Q: The target is a DUF4442 domain-containing protein from a Deltaproteobacteria bacterium: MSLAVIDQALRGVPYVASLGIRVEEARAGHVVLRIPYGKTVTNHAGAISTGAIFSVGEMAAAVVLATHPVLGKLVSLQKSARVKYFVPATKDVTAHASVTSEMVRGVEGGIGTGTAQVEVPVKVLDGHGTDVAELLCTFTFRAR

The starting design is a 92-residue minibinder: SNFSYSAIISLLLNFAAQAAEAENEEDAKKDVKEMAKILAKYINNDEDLKRVKKLIEQMAKAAEEEKDPASKLIAKLLKKLLDMLEKKRKKQ

Predicted complex (target, then binder):
């Protein structure tokens, strides 16, 4: 699945489009999304709003599951998310998410019992690799 | 709120990834029908339908503009999904 298709899916959501979120990397089980720094996403103090950071983190988790060759074949829904904010972001940020073998085994082990879920960790970094925020997004799964 | 863009995006991205791997037309038709049924659960009125259709159209256009066979198949199946969603609402 091409970056252009993913990028247009994200841009089709008015709120996501307003944040300027772009797909920087996407491959099987790995994604990087970017928020460009600018006035549309910053608070009065000139930092990227915590809402924008949360949104790019949630989207990274959703996209990484969709790109995975096993998990992308299942129906997934976000159940919840937790976030920690470490430092203000005054430059572009990137949200990084990956799918591990342990996550896949956990989902596969629960799919037949209606208990399949996974926590998807997302790191939000600035251009210097500084930790800006961290999310844990919980998704539930069922077979199609 | 019943309507959720994030849920719709997740479902449509899952559909597009599956469409890229379709091995035969019969499996592809089954996938389209199943996804239309799932999406219908999130569409409660004509406004929700318009939002979902617009999103599918944007994704299909982006996929058509790619030159690889997987993207062309994605675009074809997204268009079939769009057609099926229109038929379901008109029969209600």
């Amino acid at each position: 699945m091409s970056l252009a298709v993913i990028d247009q899916a994200l841009r089709g959501v008015p709120y996501v489009a307003s944040l300027g979120i772009r797909v920087e990397e996407a491959r099987a089980g790995h994604v990087v999304l970017r928020i460009p720094y600018g006035k549309t996403v910053t608070n009065h103090a000139g930092a990227i709003s915590t809402g924008a950071i949360f949104s790019v983190g949630e989207m990274a988790a959703a996209v990484v599951l969709a790109t995975h060759p096993v998990l992308g074949k299942l129906v997934s829904l976000q159940k919840s998310a937790r976030v920690k904010y470490f430092v203000p972001a005054t430059k572009d940020v990137t949200a990084h998410a990956s799918v591990t073998s342990e996550m896949v085994r956990g989902v596969e082990g629960g799919i037949g019992t209606g208990t399949a879920q996974v926590e998807v960790p997302v790191k939000v970094l600035d251009g210097h690799g500084t930790d800006v925020a961290e999310l844990l997004c919980t998704f539930t799964f069922r077979a199609r | 709120s019943n309507f959720s863009y994030s849920a719709i995006i997740s479902l449509l991205l899952n559909f597009a990834a599956q469409a890229a791997e379709a091995e035969n037309e019969e499996d592809a038709k089954k996938d389209v029908k199943e996804m239309a049924k799932i999406l219908a659960k999130y569409i409660n009125n004509d406004e929700d339908l318009k939002r979902v259709k617009k999103l599918i159209e944007q994704m299909a256009k982006a996929a058509e503009e790619e030159k690889d066979p997987a993207s062309k198949l994605i675009a074809k199946l997204l268009k079939k999904l769009l057609d099926m969603l229109e038929k379901k609402r008109k029969k209600q």

Where do they meet?

A: The binder's first helix lies on a largely nonpolar patch that includes target I6, A9, V13, V63 and A66. Its third helix runs along target V5, Q8 and G12. All structures and outcomes here are computed, with no experiment behind them.

Q: In the first round, binder A16 in helix 1 grazes target M1, and binder E34 in helix 2 grazes target R144. How would A16E with E34Y change the interaction?

A: It is predicted to weaken it. The variant has no reliable placement on the target, so contacts cannot explain the loss. The starting design remains the running best.

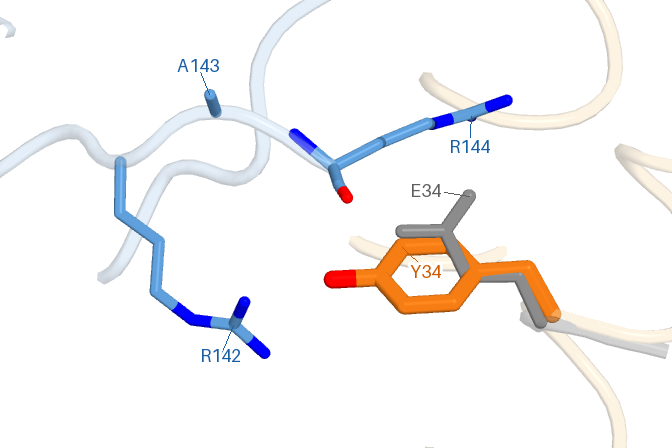
E34Y on the earlier pose near target R142, A143 and R144, with the old side chain gray, the new one orange and the target's residues blue. Dashes in these pictures mark polar contacts in a single prediction; the text counts only contacts that most of the models share.

Q: Binder Y42 in helix 2 brushes target L77. Does Y42W with E34S improve binding?

A: No, predicted binding is worse, and the pose is uncertain. Both rounds so far remove an acid near target R144, which may matter, but neither isolates that change.

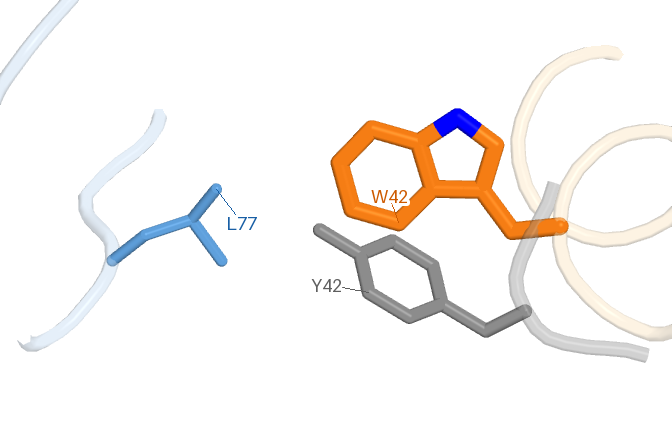
Y42W on the earlier pose, beside target L77.

Q: Binder Y5 in helix 1 rests on target V13 and P14, and binder M59 in helix 3 on target V5 and A9. Do Y5T and M59V make a weaker binder?

A: Yes, a weaker one in the prediction, with no dependable pose. Both side chains shrink, so they may no longer reach their nonpolar partners.

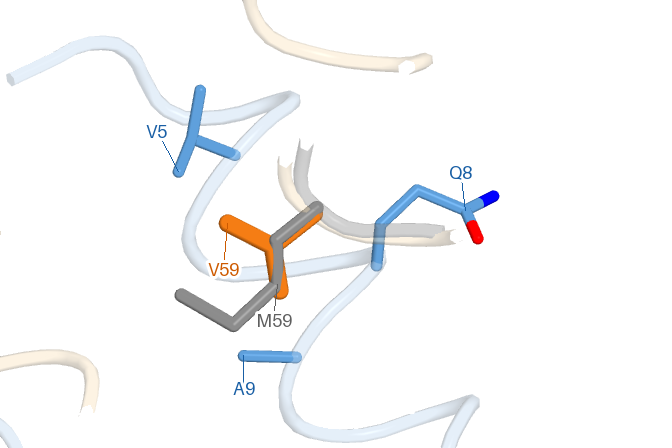
M59V on the earlier pose, with target V5, Q8 and A9.

Q: In helix 1, binder S10 hydrogen-bonds to target S76, and binder L13 sits among target M1, I6, V63 and A66. Do S10D and L13W give a better or a worse binder?

A: A far worse one, as modelled, and its placement is unclear. Tryptophan may crowd the leucine's site, or aspartate may be costly to bury.

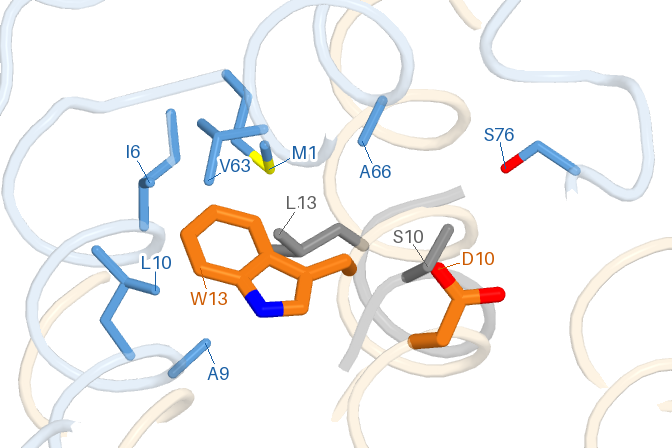
L13W and S10D, with target M1, I6, V63, A66 and S76.

Q: Binder I9 lies against target A9 and V13, while binder A20, further along helix 1, has no stable contact. Do I9V and A20E tighten or loosen the modelled complex?

A: They tighten it, and both enter the running best. The valine lightly touches target A9, V13 and M59, and the glutamate hydrogen-bonds to the backbone of target M1. That bond could anchor this end of the helix, though the smaller valine may also contribute.

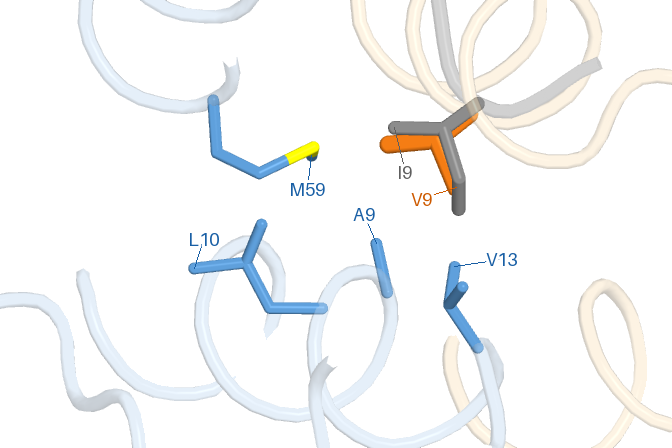
I9V among target A9, L10, V13 and M59.

Q: Binder E66, in a loop, leans on target S2. Is E66Q expected to keep, gain or lose binding?

A: Likely to keep it, and the change is not carried forward. Glutamine still meets target S2, although binder Q18 leaves target K73. The charge at this loop position seems dispensable.

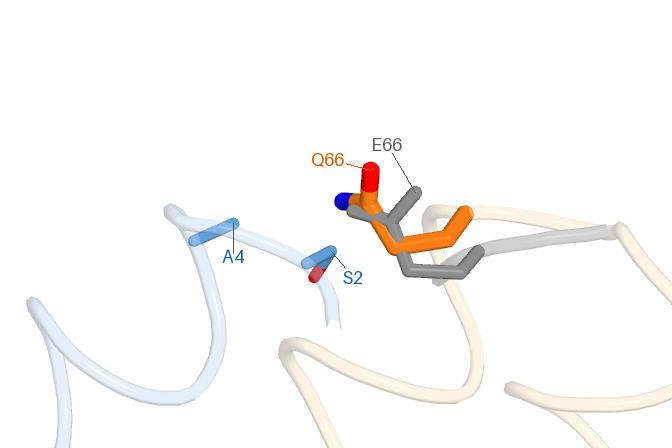
E66Q beside target S2 and A4.

Q: Binder A63 in helix 3 just reaches target V5. What would A63Q do to the interaction?

A: It would weaken it greatly, according to the prediction. No trustworthy pose emerges, but there may simply be too little room here for a long polar side chain.

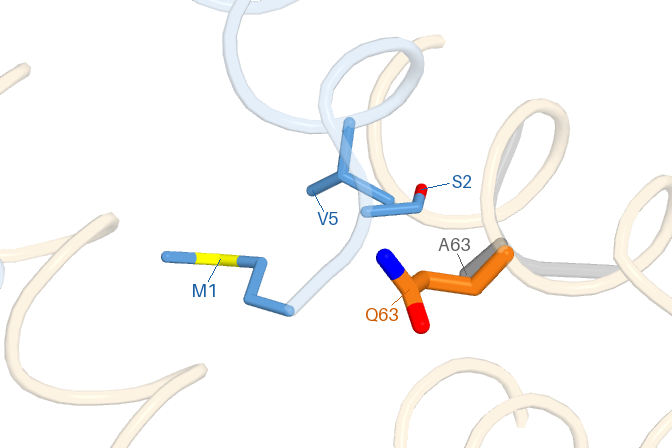
A63Q on the earlier pose, near target M1, S2 and V5.

Q: In the running best, binder S10 only skims target A62 and A66. Does S10L improve binding?

A: Yes, predicted binding goes up, and S10L is kept. Leucine settles against both alanines, probably covering this nonpolar surface better than serine can. The pose shifts: binder L11 meets target R144 and binder N14 hydrogen-bonds to the backbone of target A66, while binder Y5 leaves target V13 and P14.

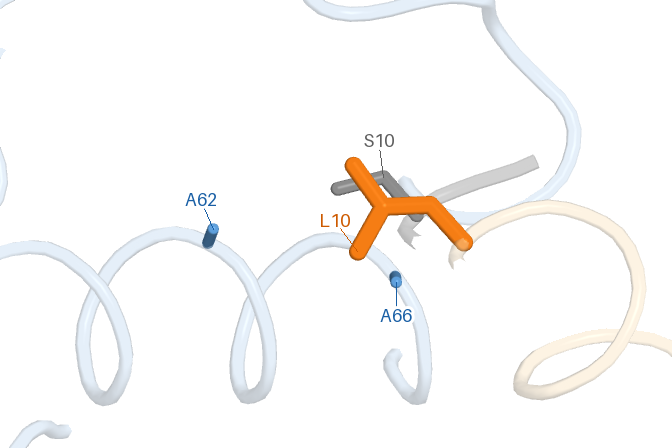
S10L with target A62 and A66.

Q: Binder Q18 in helix 1 now rests on target P69. Does Q18F make a weaker binder?

A: Yes, far weaker by prediction. The ring lies against target K73 and R144 in a shifted pose, and binder N14 loses its bond to target A66. Accommodating the ring may pull the helix out of a better arrangement.

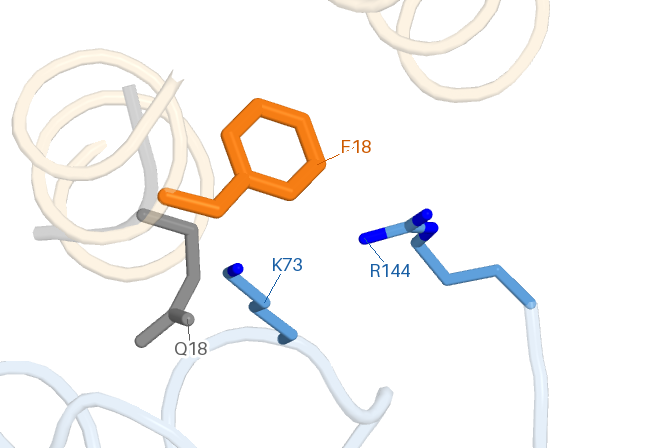
Q18F near target K73 and R144, with the old binder laid onto the new pose.

Q: Binder Y5 now grazes target G12, and binder Y42 grazes target V75. Is the binder better or worse with Y5F and Y42E?

A: Neither; predicted binding stays comparable, and the running best stands. Phenylalanine sits on target G12 and glutamate forms a salt bridge with target R142, but binder L11 and N14 lose hold of target R144. The gains and losses may cancel.

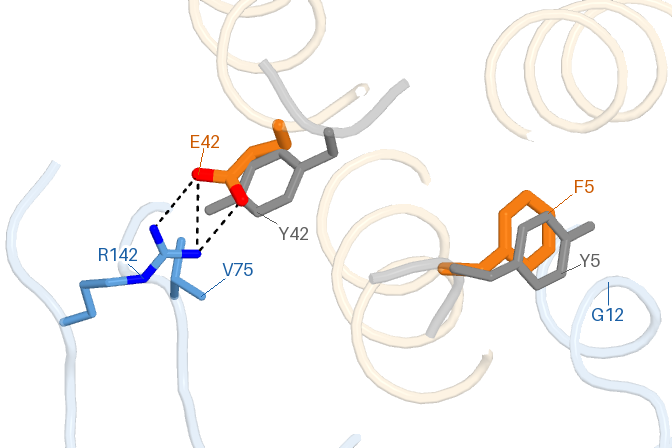
Y42E and Y5F, with target G12, V75 and R142.

Q: With binder L10 on target A62 and A66, and binder Q18 on target P69, do L10F and Q18M tighten or loosen the modelled complex?

A: They loosen it greatly. Phenylalanine meets the same alanines, methionine only brushes target R144, and the pose moves. The ring may be too bulky, or the glutamine's polar tip may be missed, which would also fit Q18F.

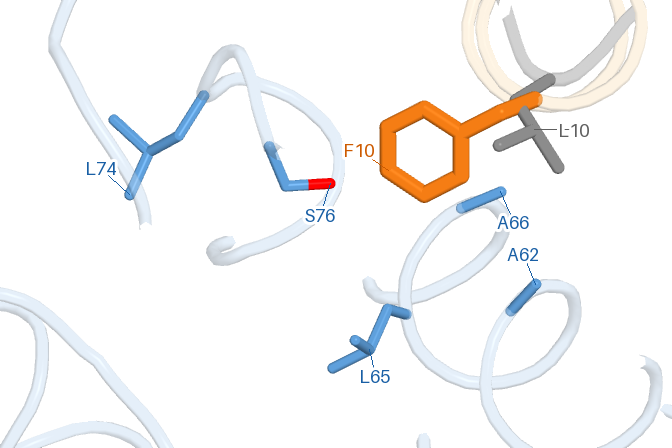
L10F among target A62, L65, A66, L74 and S76.

Q: Binder F3, in a loop, has no lasting target contact, and binder A62 in helix 3 sits against target A4. Should F3L with A62G keep, gain or lose binding?

A: It is expected to lose a great deal. The leucine makes no stable contact either, and glycine only skims target A4, V5 and Q8. Binder L13 also leaves target V63. Glycine removes a methyl group and tends to destabilize helices, a plausible cause, though F3L cannot be excluded.

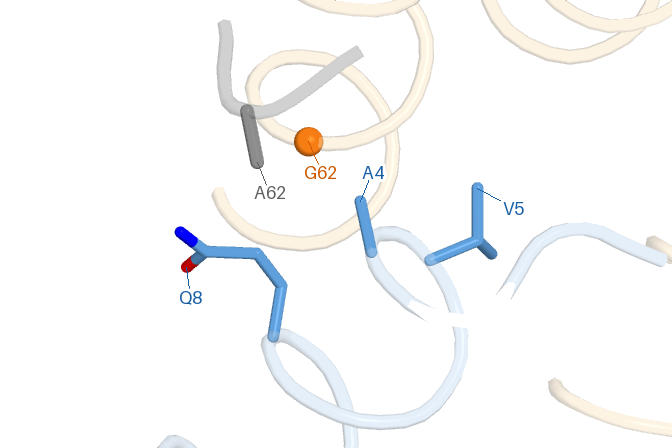
A62G with target A4, V5 and Q8.

Q: Binder M35 in helix 2 brushes target R144, and binder L55 in helix 3 lightly touches target Q8, A9 and G12. How would M35K with L55I change the interaction?

A: It is predicted to strengthen it greatly, and both changes join the running best. Isoleucine fits against target G12, as does binder V9, and binder Y5 returns to target V13 and P14. Glycine leaves backbone exposed, which a branched nonpolar side chain may cover well. The lysine lies near the like charge of target R144, so its contacts suggest no benefit, but neither change is tested alone.

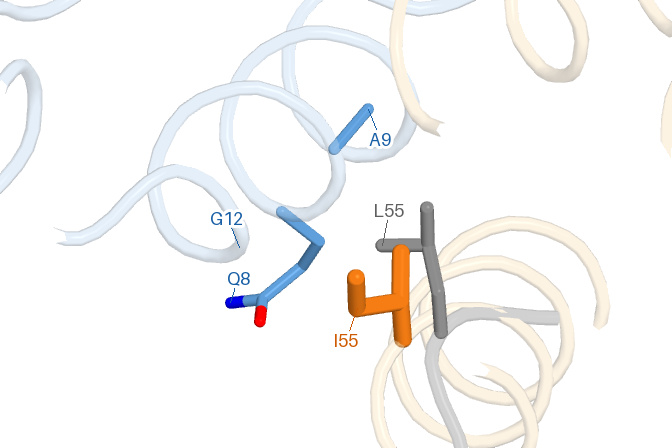
L55I with target Q8, A9 and G12.

Q: Binder K33 in helix 2 has no regular target partner, while binder I55 covers target G12. Do K33N and I55T improve binding?

A: No, predicted binding is worse. The asparagine finds no partner either, and threonine still meets target G12, but binder L13 loses target M1. A smaller, more polar side chain may cover the glycine less well, though K33N could contribute.

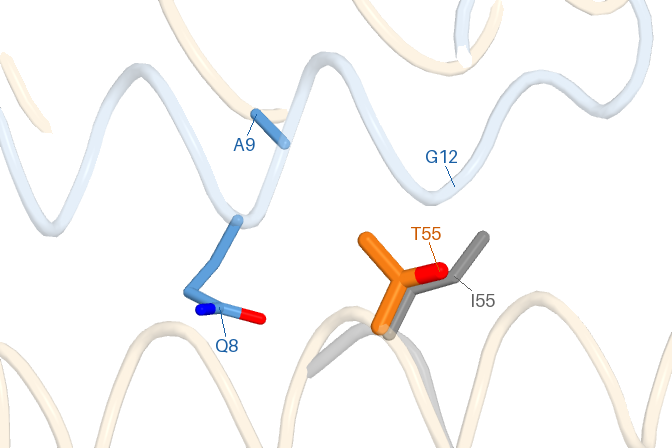
I55T with target Q8, A9 and G12.

Q: Binder E66 still leans on target S2, and binder L73 in helix 4 has no consistent target contact. Do E66I and L73S make a weaker binder?

A: Yes, much weaker in the model. Isoleucine only grazes target S2, A4 and V5, the pose shifts, and binder N14 loses its bond to target A66. The loop may prefer a polar residue, or the serine, still off the interface, may undermine the binder's own fold.

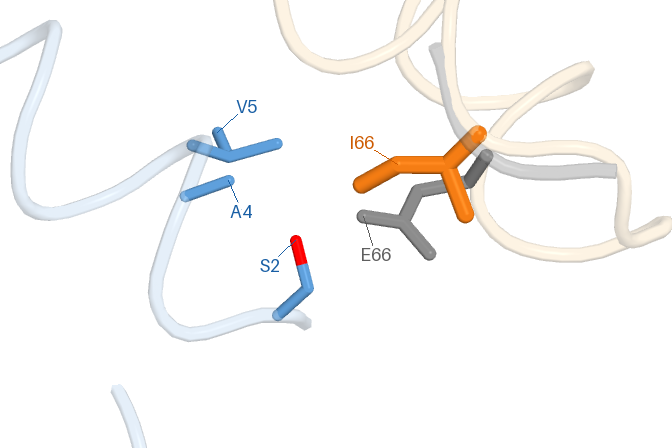
E66I near target S2, A4 and V5, with the old binder laid onto the new pose.

Q: Binder A16 now rests on target M1, and binder E25 in helix 2 has no stable contact. Do A16L and E25D give a better or a worse binder?

A: Neither; it is predicted to be comparable, so neither is kept. Leucine reaches target V5, and aspartate stays off the interface. Binder V9 and L13 gain target L10 but give up target G12 and M1 respectively, perhaps an even trade.

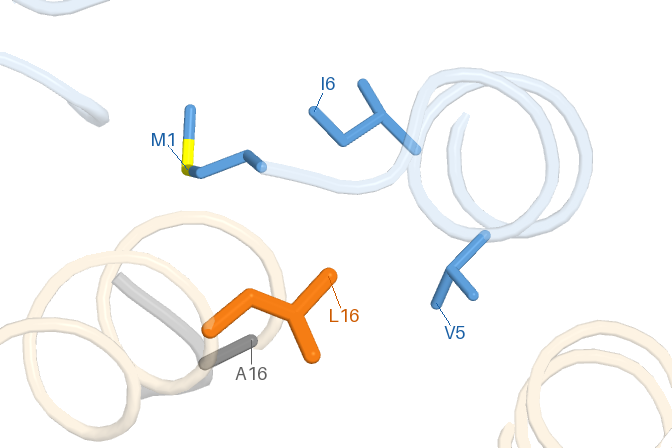
A16L with target M1, V5 and I6.

Q: Binder Y5 lies on target V13 and P14, and binder L13 among target M1, I6, A9 and V63. Is Y5E with L13S expected to keep, gain or lose binding?

A: Likely to lose it, by a wide margin. Glutamate hardly reaches target V13 and P14, and serine only skims target I6, A9 and T67. Both changes strip nonpolar bulk from a nonpolar patch, so either could be responsible.

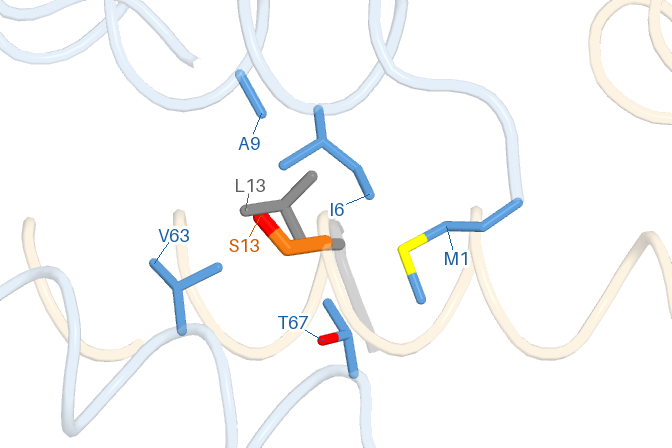
L13S among target M1, I6, A9, V63 and T67.

Q: Which design is best overall?

A: The one carrying I9V, S10L, A20E, M35K and L55I. It is predicted to bind far better than the start, with a confidently modelled interface.

Its sequence is: SNFSYSAIVLLLLNFAAQAEEAENEEDAKKDVKEKAKILAKYINNDEDLKRVKKIIEQMAKAAEEEKDPASKLIAKLLKKLLDMLEKKRKKQ

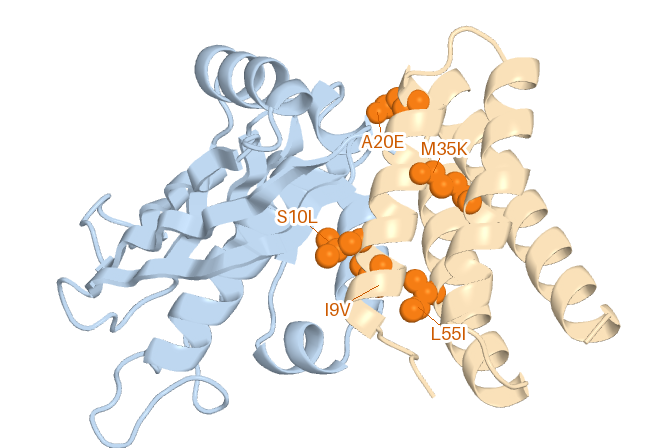
The whole final complex, with the target pale blue, the binder pale orange and the side chains that differ from the start as orange spheres.

Q: What does this target want from a binder?

A: The predictions favor a nonpolar face on helix 1: an aromatic ring at binder position 5 near target V13 and P14, valine at 9 over target A9 and G12, and leucines at 10 and 13 around target V63. Polar residues border that face, with binder N14, Q18 and E20 hydrogen-bonding to the target backbone at A66, G72 and M1.

On helix 3, they favor binder I55 over target G12, binder M59 across target V5 and A9, and alanines at binder positions 62 and 63. Glutamate or glutamine suits the loop at 66.

They argue against phenylalanine at binder position 18 and glutamine at 63. With less certainty, because those changes come in pairs, they also discourage large rings at binder positions 10 and 13, small polar or acidic residues at 5, 10, 13 and 55, and glycine at 62.